Side-chain edits to a minibinder for an Acinetobacter Sel1 repeat protein

The site on this Sel1 repeat family protein from Acinetobacter mixes aromatic and aliphatic side chains with lysines and glutamates, spread over several helices and their loops. A binder has to cover nonpolar surface while accommodating charged groups that are costly to take out of water. All complexes described here were modeled, and every binding outcome is a prediction drawn from them rather than a measurement.

Target sequence: MIQNDLAAMLTKGIGTDKNPEKVLFWLNKAAEQNFPEAQYNLANAYRDGVVVQKNEEKALELYLKSAEQNLPEAQSNAAYIYANTYNDLEKEKFWFTKSYENGNAAAGEALKELNELSSN

Starting binder, 93 residues: DLEKKRERRQAFLFGLVELLDLAEENGVDLSMKELIKLAQSLRSGKPSPDADEEIREFVKEFPEEVDDDDEDDDEKILAALTEFVKKKIERKQ

Predicted complex (target, then binder):
Amino acid sequence: MIQNDLAAMLTKGIGTDKNPEKVLFWLNKAAEQNFPEAQYNLANAYRDGVVVQKNEEKALELYLKSAEQNLPEAQSNAAYIYANTYNDLEKEKFWFTKSYENGNAAAGEALKELNELSSN
Amino acid sequence: DLEKKRERRQAFLFGLVELLDLAEENGVDLSMKELIKLAQSLRSGKPSPDADEEIREFVKEFPEEVDDDDEDDDEKILAALTEFVKKKIERKQ
């Protein structure tokens, strides 16, 4: 699977010729050019502390830049941070709804779970 | 299929990273911004207004217009970008 998750590639330094630091360098440049997939992958690195020191605030900032460009994975990951770190149900629901509308079926399951908790 | 779309976007992004790393290793001065602009020009079939003659010719020689929604276009665009970078490296030698 050539789609290797950025976190997996950065963590393993996998049998690629790429230095993880160089991958991160070019990823930063792509994120600066507003490339939503780069912003999403860089956010994952900050969320998990892969090659960089873990920084959830930076991760959220990057997820939001990507989410504003309708990348559903970034929208869901922003929602998770609002849920788990900020306990912000309104923003959690907002971003899961956006993610679902953009094709992420798993976000629909998260919304269903939220509605069940509210009804009970 | 969202997972397949994600995989293709990832492959494209890391393909760009590989090309820029290759260019740097061979002394070719090429930025991520420039490479993304060329990719956009290849997708649209229209060189940017400030493109030099080399870029204009390269975009014209690109054999087919691509559909922005077609994920197979990323592979074609990346192959074209690879050829562009290789030509830059050859001229440096």

Each variant was made from, and compared with, the best binder so far, called the template.

The first variant, with tyrosine in place of Leu2 on the binder's first helix, was predicted to strengthen binding. Leucine had rested against target Pro72 and Asn104. Tyrosine kept both, reached target Gly103 and formed a hydrogen bond with target Glu73. Elsewhere, binder Phe14 gained contact with target Asn41, and binder Gln10 lost contact with target Glu37. The broader ring may have covered the target's loops more fully in this setting. This variant became the template.

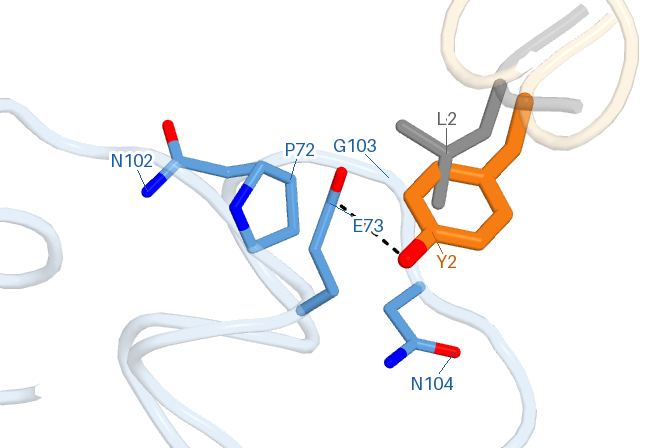
Tyrosine (orange) in place of binder Leu2 (gray), with target Pro72, Glu73, Gly103 and Asn104 in blue. Here and below, any dashes link polar atoms that lie close in one sampled model; some don't hold up in repeat predictions, and the text doesn't count them.

Arginine in place of Glu25, together with valine in place of Ile36, scored level with the template. Neither residue at binder position 25 held a lasting contact. On the second helix, isoleucine had touched target Gln33, whereas valine lay against target Phe35. Other contacts shifted too: binder Met32 traded target Trp26 for Phe35, while binder Phe12 and Leu13 lost that phenylalanine. Gains and losses may have balanced, and neither edit was kept.

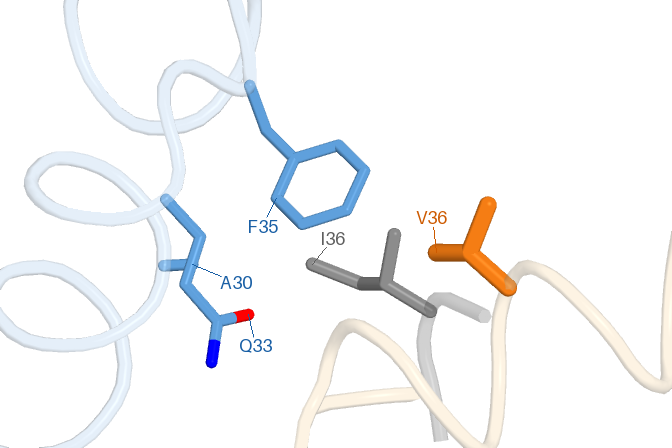
Valine in place of binder Ile36, with target Ala30, Gln33 and Phe35.

A variant with methionine in place of Leu20 and isoleucine in place of Glu25 scored above the template. Methionine lay against target Trp26, as leucine had, and position 25 still had no steady partner. Binder Leu16 gained contact with target Phe35, while binder Phe14 lost target Leu27. Flexible methionine may have fitted the indole ring better, or removing the glutamate may have helped indirectly, but the two effects could not be separated. Both edits joined Tyr2 in the new template.

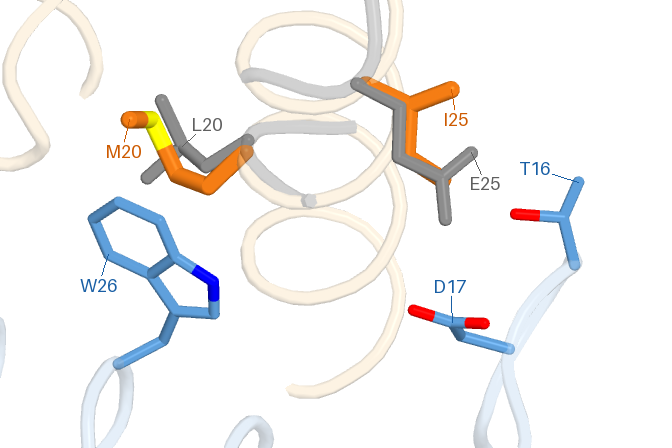
Methionine in place of binder Leu20 and isoleucine in place of Glu25, with target Thr16, Asp17 and Trp26.

Glycine in place of Glu18 left predicted binding about the same. The glutamate's hydrogen bond to the backbone of target Gly15 gave way to a glancing contact, while binder Phe14 picked up target Leu27 and binder Asp21 picked up target Thr16. The bond was perhaps worth little in competition with water, or the new contacts made up for it. Glu18 stayed.

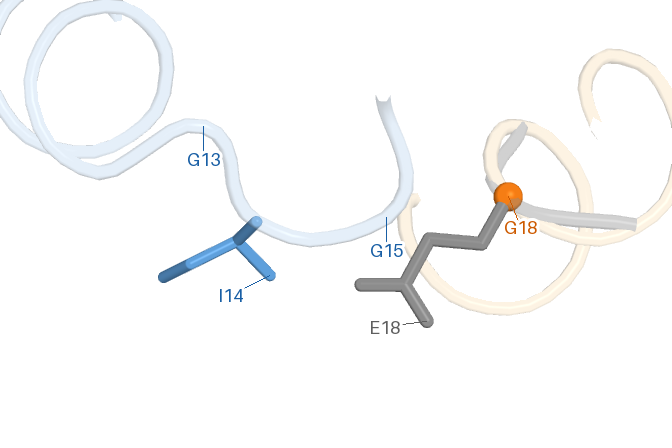
Glycine in place of binder Glu18, with target Gly13, Ile14 and Gly15.

Lysine in place of Glu24 was predicted to weaken binding greatly. This first-helix glutamate had formed a salt bridge with target Lys22 and leaned on target Trp26. The variant could not be placed reliably on the target, so its contacts were unknown. A likely explanation is that reversing the charge turned an attraction into a repulsion. The edit was dropped.

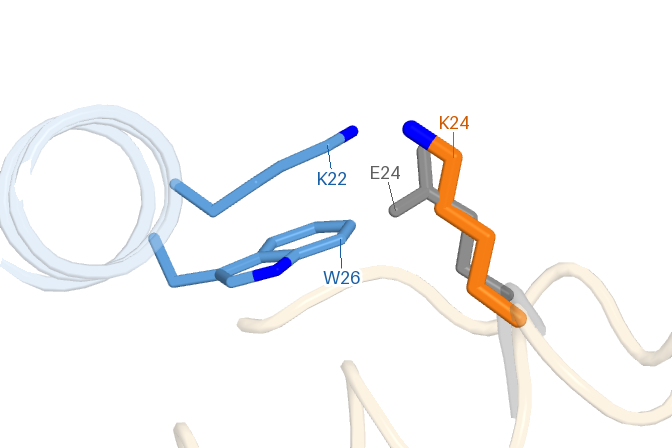
Lysine in place of binder Glu24, laid onto the template's pose, with target Lys22 and Trp26.

With arginine in place of Glu24 and methionine in place of Ile25, the binder scored far below the template. Again the modeled binding position was too uncertain to interpret. The methionine's share was unknown, but Ile25 had made no stable contact, and the result resembled that of lysine alone. This pointed to the positive charge near target Lys22 as the more probable cause. Neither edit went forward.

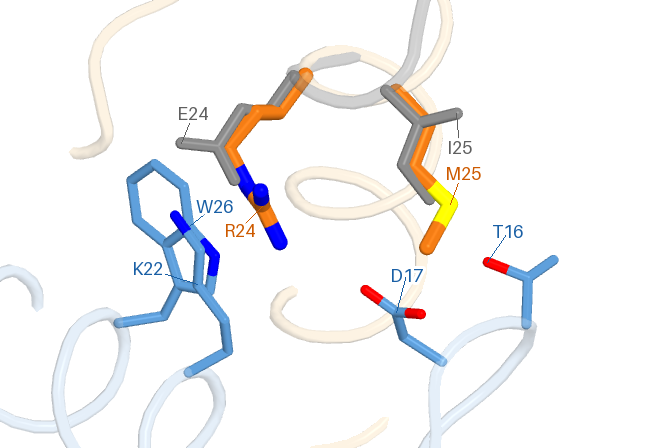
Arginine in place of binder Glu24 and methionine in place of Ile25, laid onto the template's pose, with target Thr16, Asp17, Lys22 and Trp26.

Isoleucine in place of Val17 made no clear difference to predicted binding. Valine had sat against target Val23 and Trp26, and isoleucine extended that contact to target Leu27. This nonpolar patch apparently had room for another carbon without rewarding it, and the template kept valine.

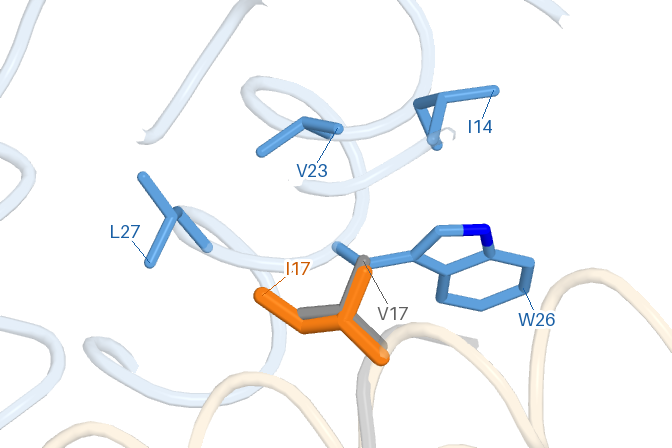
Isoleucine in place of binder Val17, with target Ile14, Val23, Trp26 and Leu27.

The variant with tyrosine in place of Phe14 scored on a par with the template. Both rings touched target Met9 and Val23, but tyrosine exchanged target Asn41 for Ile14 and Leu27. Its hydroxyl gained no hydrogen bond to the target, which suggested that the shared aromatic ring did the useful work. Phe14 remained.

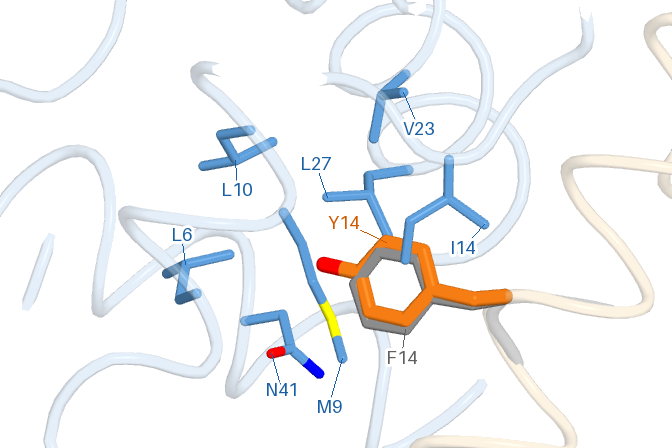
Tyrosine in place of binder Phe14, with target Met9, Ile14, Val23, Leu27 and Asn41.

Glutamine in place of Ala39, on the second helix, was predicted to leave binding essentially unchanged. Alanine had no regular contact with the target, and glutamine only grazed target Phe35, while binder Phe14 regained target Leu27. A polar amide at the edge of an aromatic patch probably buried too little surface to matter. It was not adopted.

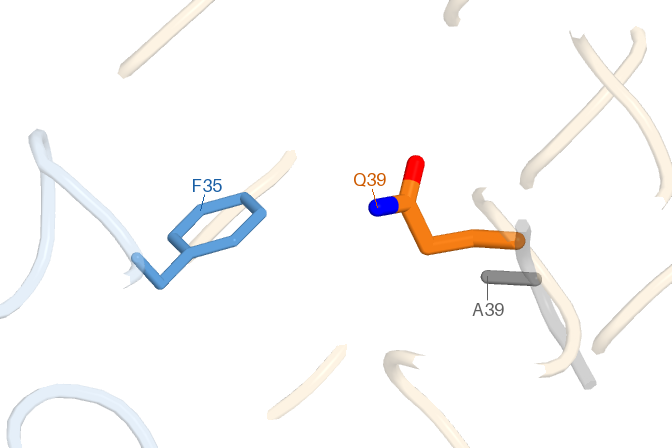
Glutamine in place of binder Ala39, with target Phe35.

Glutamine in place of Ala11 scored about even with the template. Although this position lay on the main binding helix, neither side chain engaged the target consistently, which probably explained the tolerance. Alanine was retained.

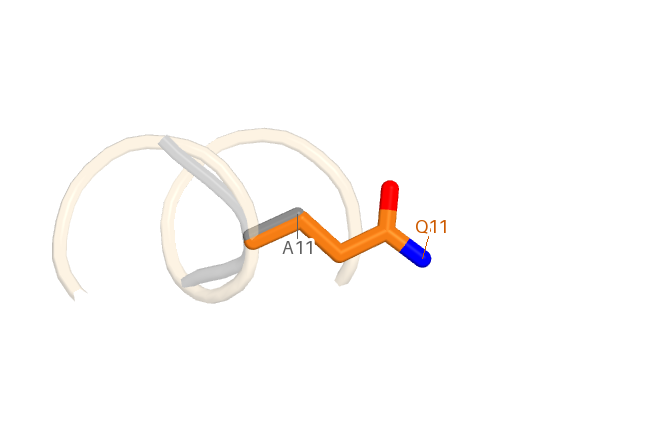
Glutamine in place of binder Ala11, with no target residue near enough to be drawn.

Leucine in place of Tyr2, combined with methionine in place of Leu16, neither strengthened nor weakened predicted binding appreciably. Leucine kept target Asn104 but lost Pro72, Gly103 and the hydrogen bonding to Glu73. Methionine met target Phe35 as Leu16 had, and binder Phe14 gained target Leu27. Given tyrosine's earlier benefit, the contacts did not readily explain the tie. Methionine may have offset a loss, or tyrosine may have mattered less in this template, which stayed as it was.

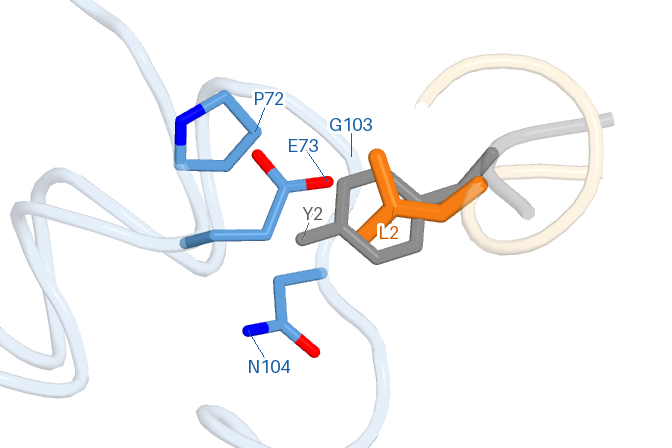
Leucine in place of binder Tyr2, with target Pro72, Glu73, Gly103 and Asn104.

Phenylalanine in place of Leu13 was predicted to weaken binding sharply. Leucine had nestled at the center of the interface among target Leu27, Phe35, Glu37, Ala38 and Asn41. Of these, phenylalanine lost Phe35 and Asn41. Binder Val17 also came away from target Val23, and binder Ile36 from target Ala30. Losses on both binder helices suggested that the rigid ring was too bulky for the pocket and propped the surfaces apart. Leucine stayed.

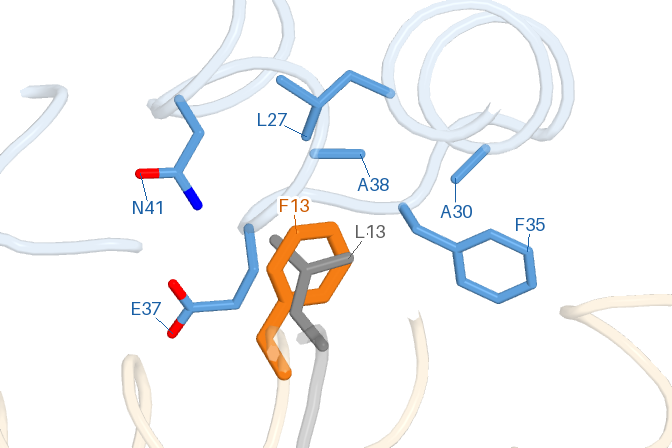
Phenylalanine in place of binder Leu13, with target Leu27, Ala30, Phe35, Glu37, Ala38 and Asn41.

With asparagine in place of Asp21, the variant scored much like the template. The aspartate had formed a salt bridge with target Lys22 in the starting design, but in this template it only brushed target Lys22 and Trp26. Asparagine did likewise and also skimmed target Asp17. The charge here seemed dispensable, and the edit was not carried forward.

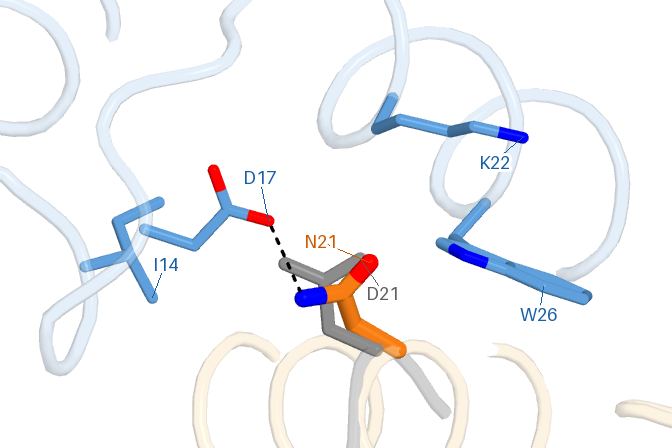
Asparagine in place of binder Asp21, with target Asp17, Lys22 and Trp26.

Tryptophan in place of Phe12, paired with asparagine in place of Lys33, scored far below the template. Both positions kept their partners, target Phe35 and Gln33 respectively, although binder Ile36 lost target Ala30. That small change did not account for so large a drop. The bigger ring might have crowded the interface, or asparagine, a poor helix former, might have unsettled the second helix. Neither edit was tested alone, and both were discarded.

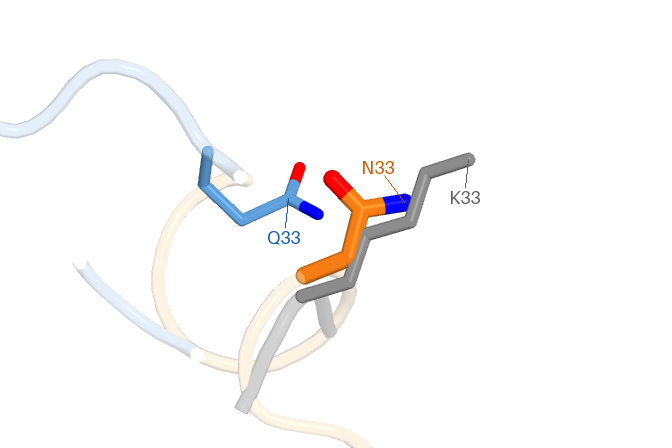
Asparagine in place of binder Lys33, with target Gln33.

Phenylalanine in place of Tyr2 left predicted binding roughly where it was. The ring still covered target Pro72, Gly103 and Asn104, but the hydrogen bonds to the side chain and backbone of target Glu73 disappeared. Binder Phe14 gained target Leu27. Whatever tyrosine contributed therefore seemed to depend little on its hydroxyl. The template kept Tyr2.

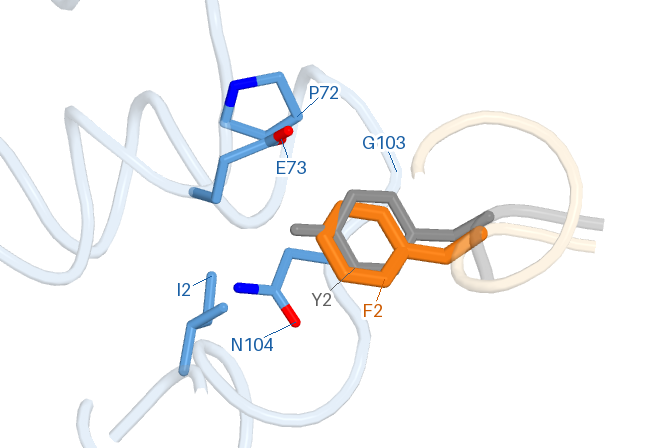
Phenylalanine in place of binder Tyr2, with target Pro72, Glu73, Gly103 and Asn104.

Glutamate in place of Asp21 scored about the same as the template. The longer side chain settled against target Trp26, which aspartate had only brushed, but made no salt bridge with target Lys22. Together with the asparagine result, this suggested a tolerant position on the rim. Asp21 was retained.

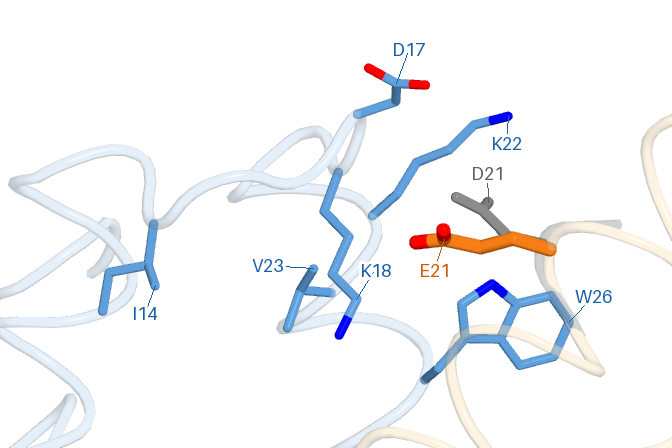
Glutamate in place of binder Asp21, with target Asp17, Lys22, Val23 and Trp26.

Leucine in place of Arg6, along with glutamine in place of Ile25, was predicted to weaken binding. Leucine preserved arginine's contact with target Glu73 but could not replace its hydrogen bond to target Asn4. Glutamine made only a faint contact with target Thr16, and binder Phe14 gained target Leu27. Losing a positively charged hydrogen-bond donor beside a glutamate was a plausible cost, though losing Ile25 could also have contributed. Neither edit was kept.

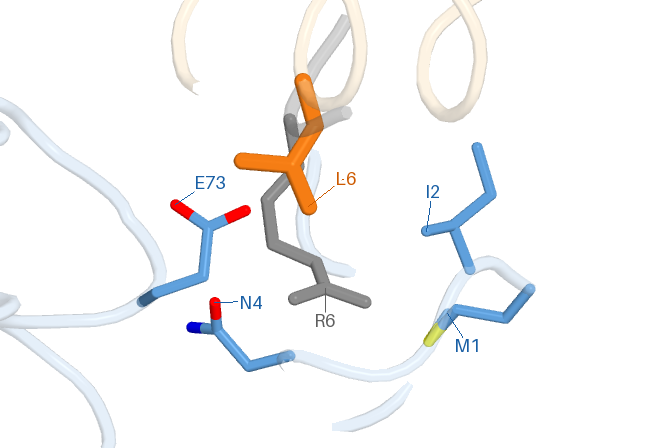
Leucine in place of binder Arg6, with target Met1, Ile2, Asn4 and Glu73.

The best design overall carried tyrosine in place of Leu2, methionine in place of Leu20 and isoleucine in place of Glu25. It scored far above the starting binder, and its interface was modeled with confidence.

Final sequence: DYEKKRERRQAFLFGLVELMDLAEINGVDLSMKELIKLAQSLRSGKPSPDADEEIREFVKEFPEEVDDDDEDDDEKILAALTEFVKKKIERKQ

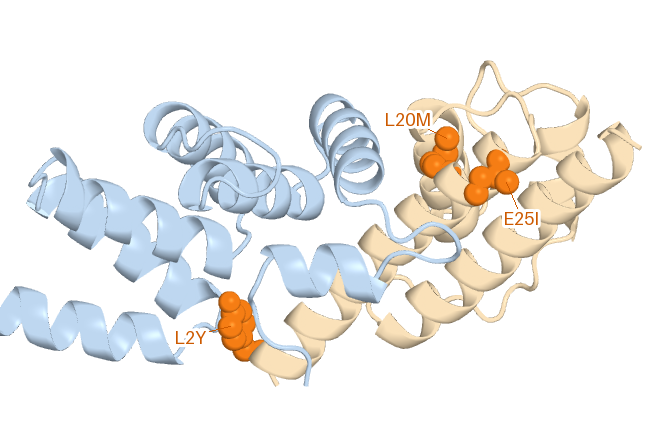
The final complex, with the target in pale blue, the binder in pale orange and the edited side chains Tyr2, Met20 and Ile25 as orange spheres.

Overall, the predictions favored a long helix with a nonpolar middle and complementary charges on either side. Binder Leu13 fitted the central pocket, while Phe12 and Leu16 covered target Phe35. Either phenylalanine or tyrosine served at binder position 14, and either valine or isoleucine at 17. Binder Met20, against target Trp26, was favored in combination with Ile25. On one flank, binder Glu24 paired with target Lys22. On the other, binder Arg6 reached target Asn4, and an aromatic ring at position 2 covered the surface around target Pro72, although leucine did as well alongside Met16. Binder Arg9 bridged target Glu37 and Glu73, but was never varied. The second helix added Met32, Lys33 and Ile36 along the stretch from target Trp26 to Phe35.

The predictions argued most clearly against a bulky ring at binder position 13 and a positive charge at 24. They also disfavored Trp12 with Asn33, and Leu6 with Gln25, as pairs. Binder positions 11, 18, 21 and 39 tolerated the edits tried without gain. The favored course was to preserve the central leucine, the acid facing target Lys22 and the arginines near the target's glutamates.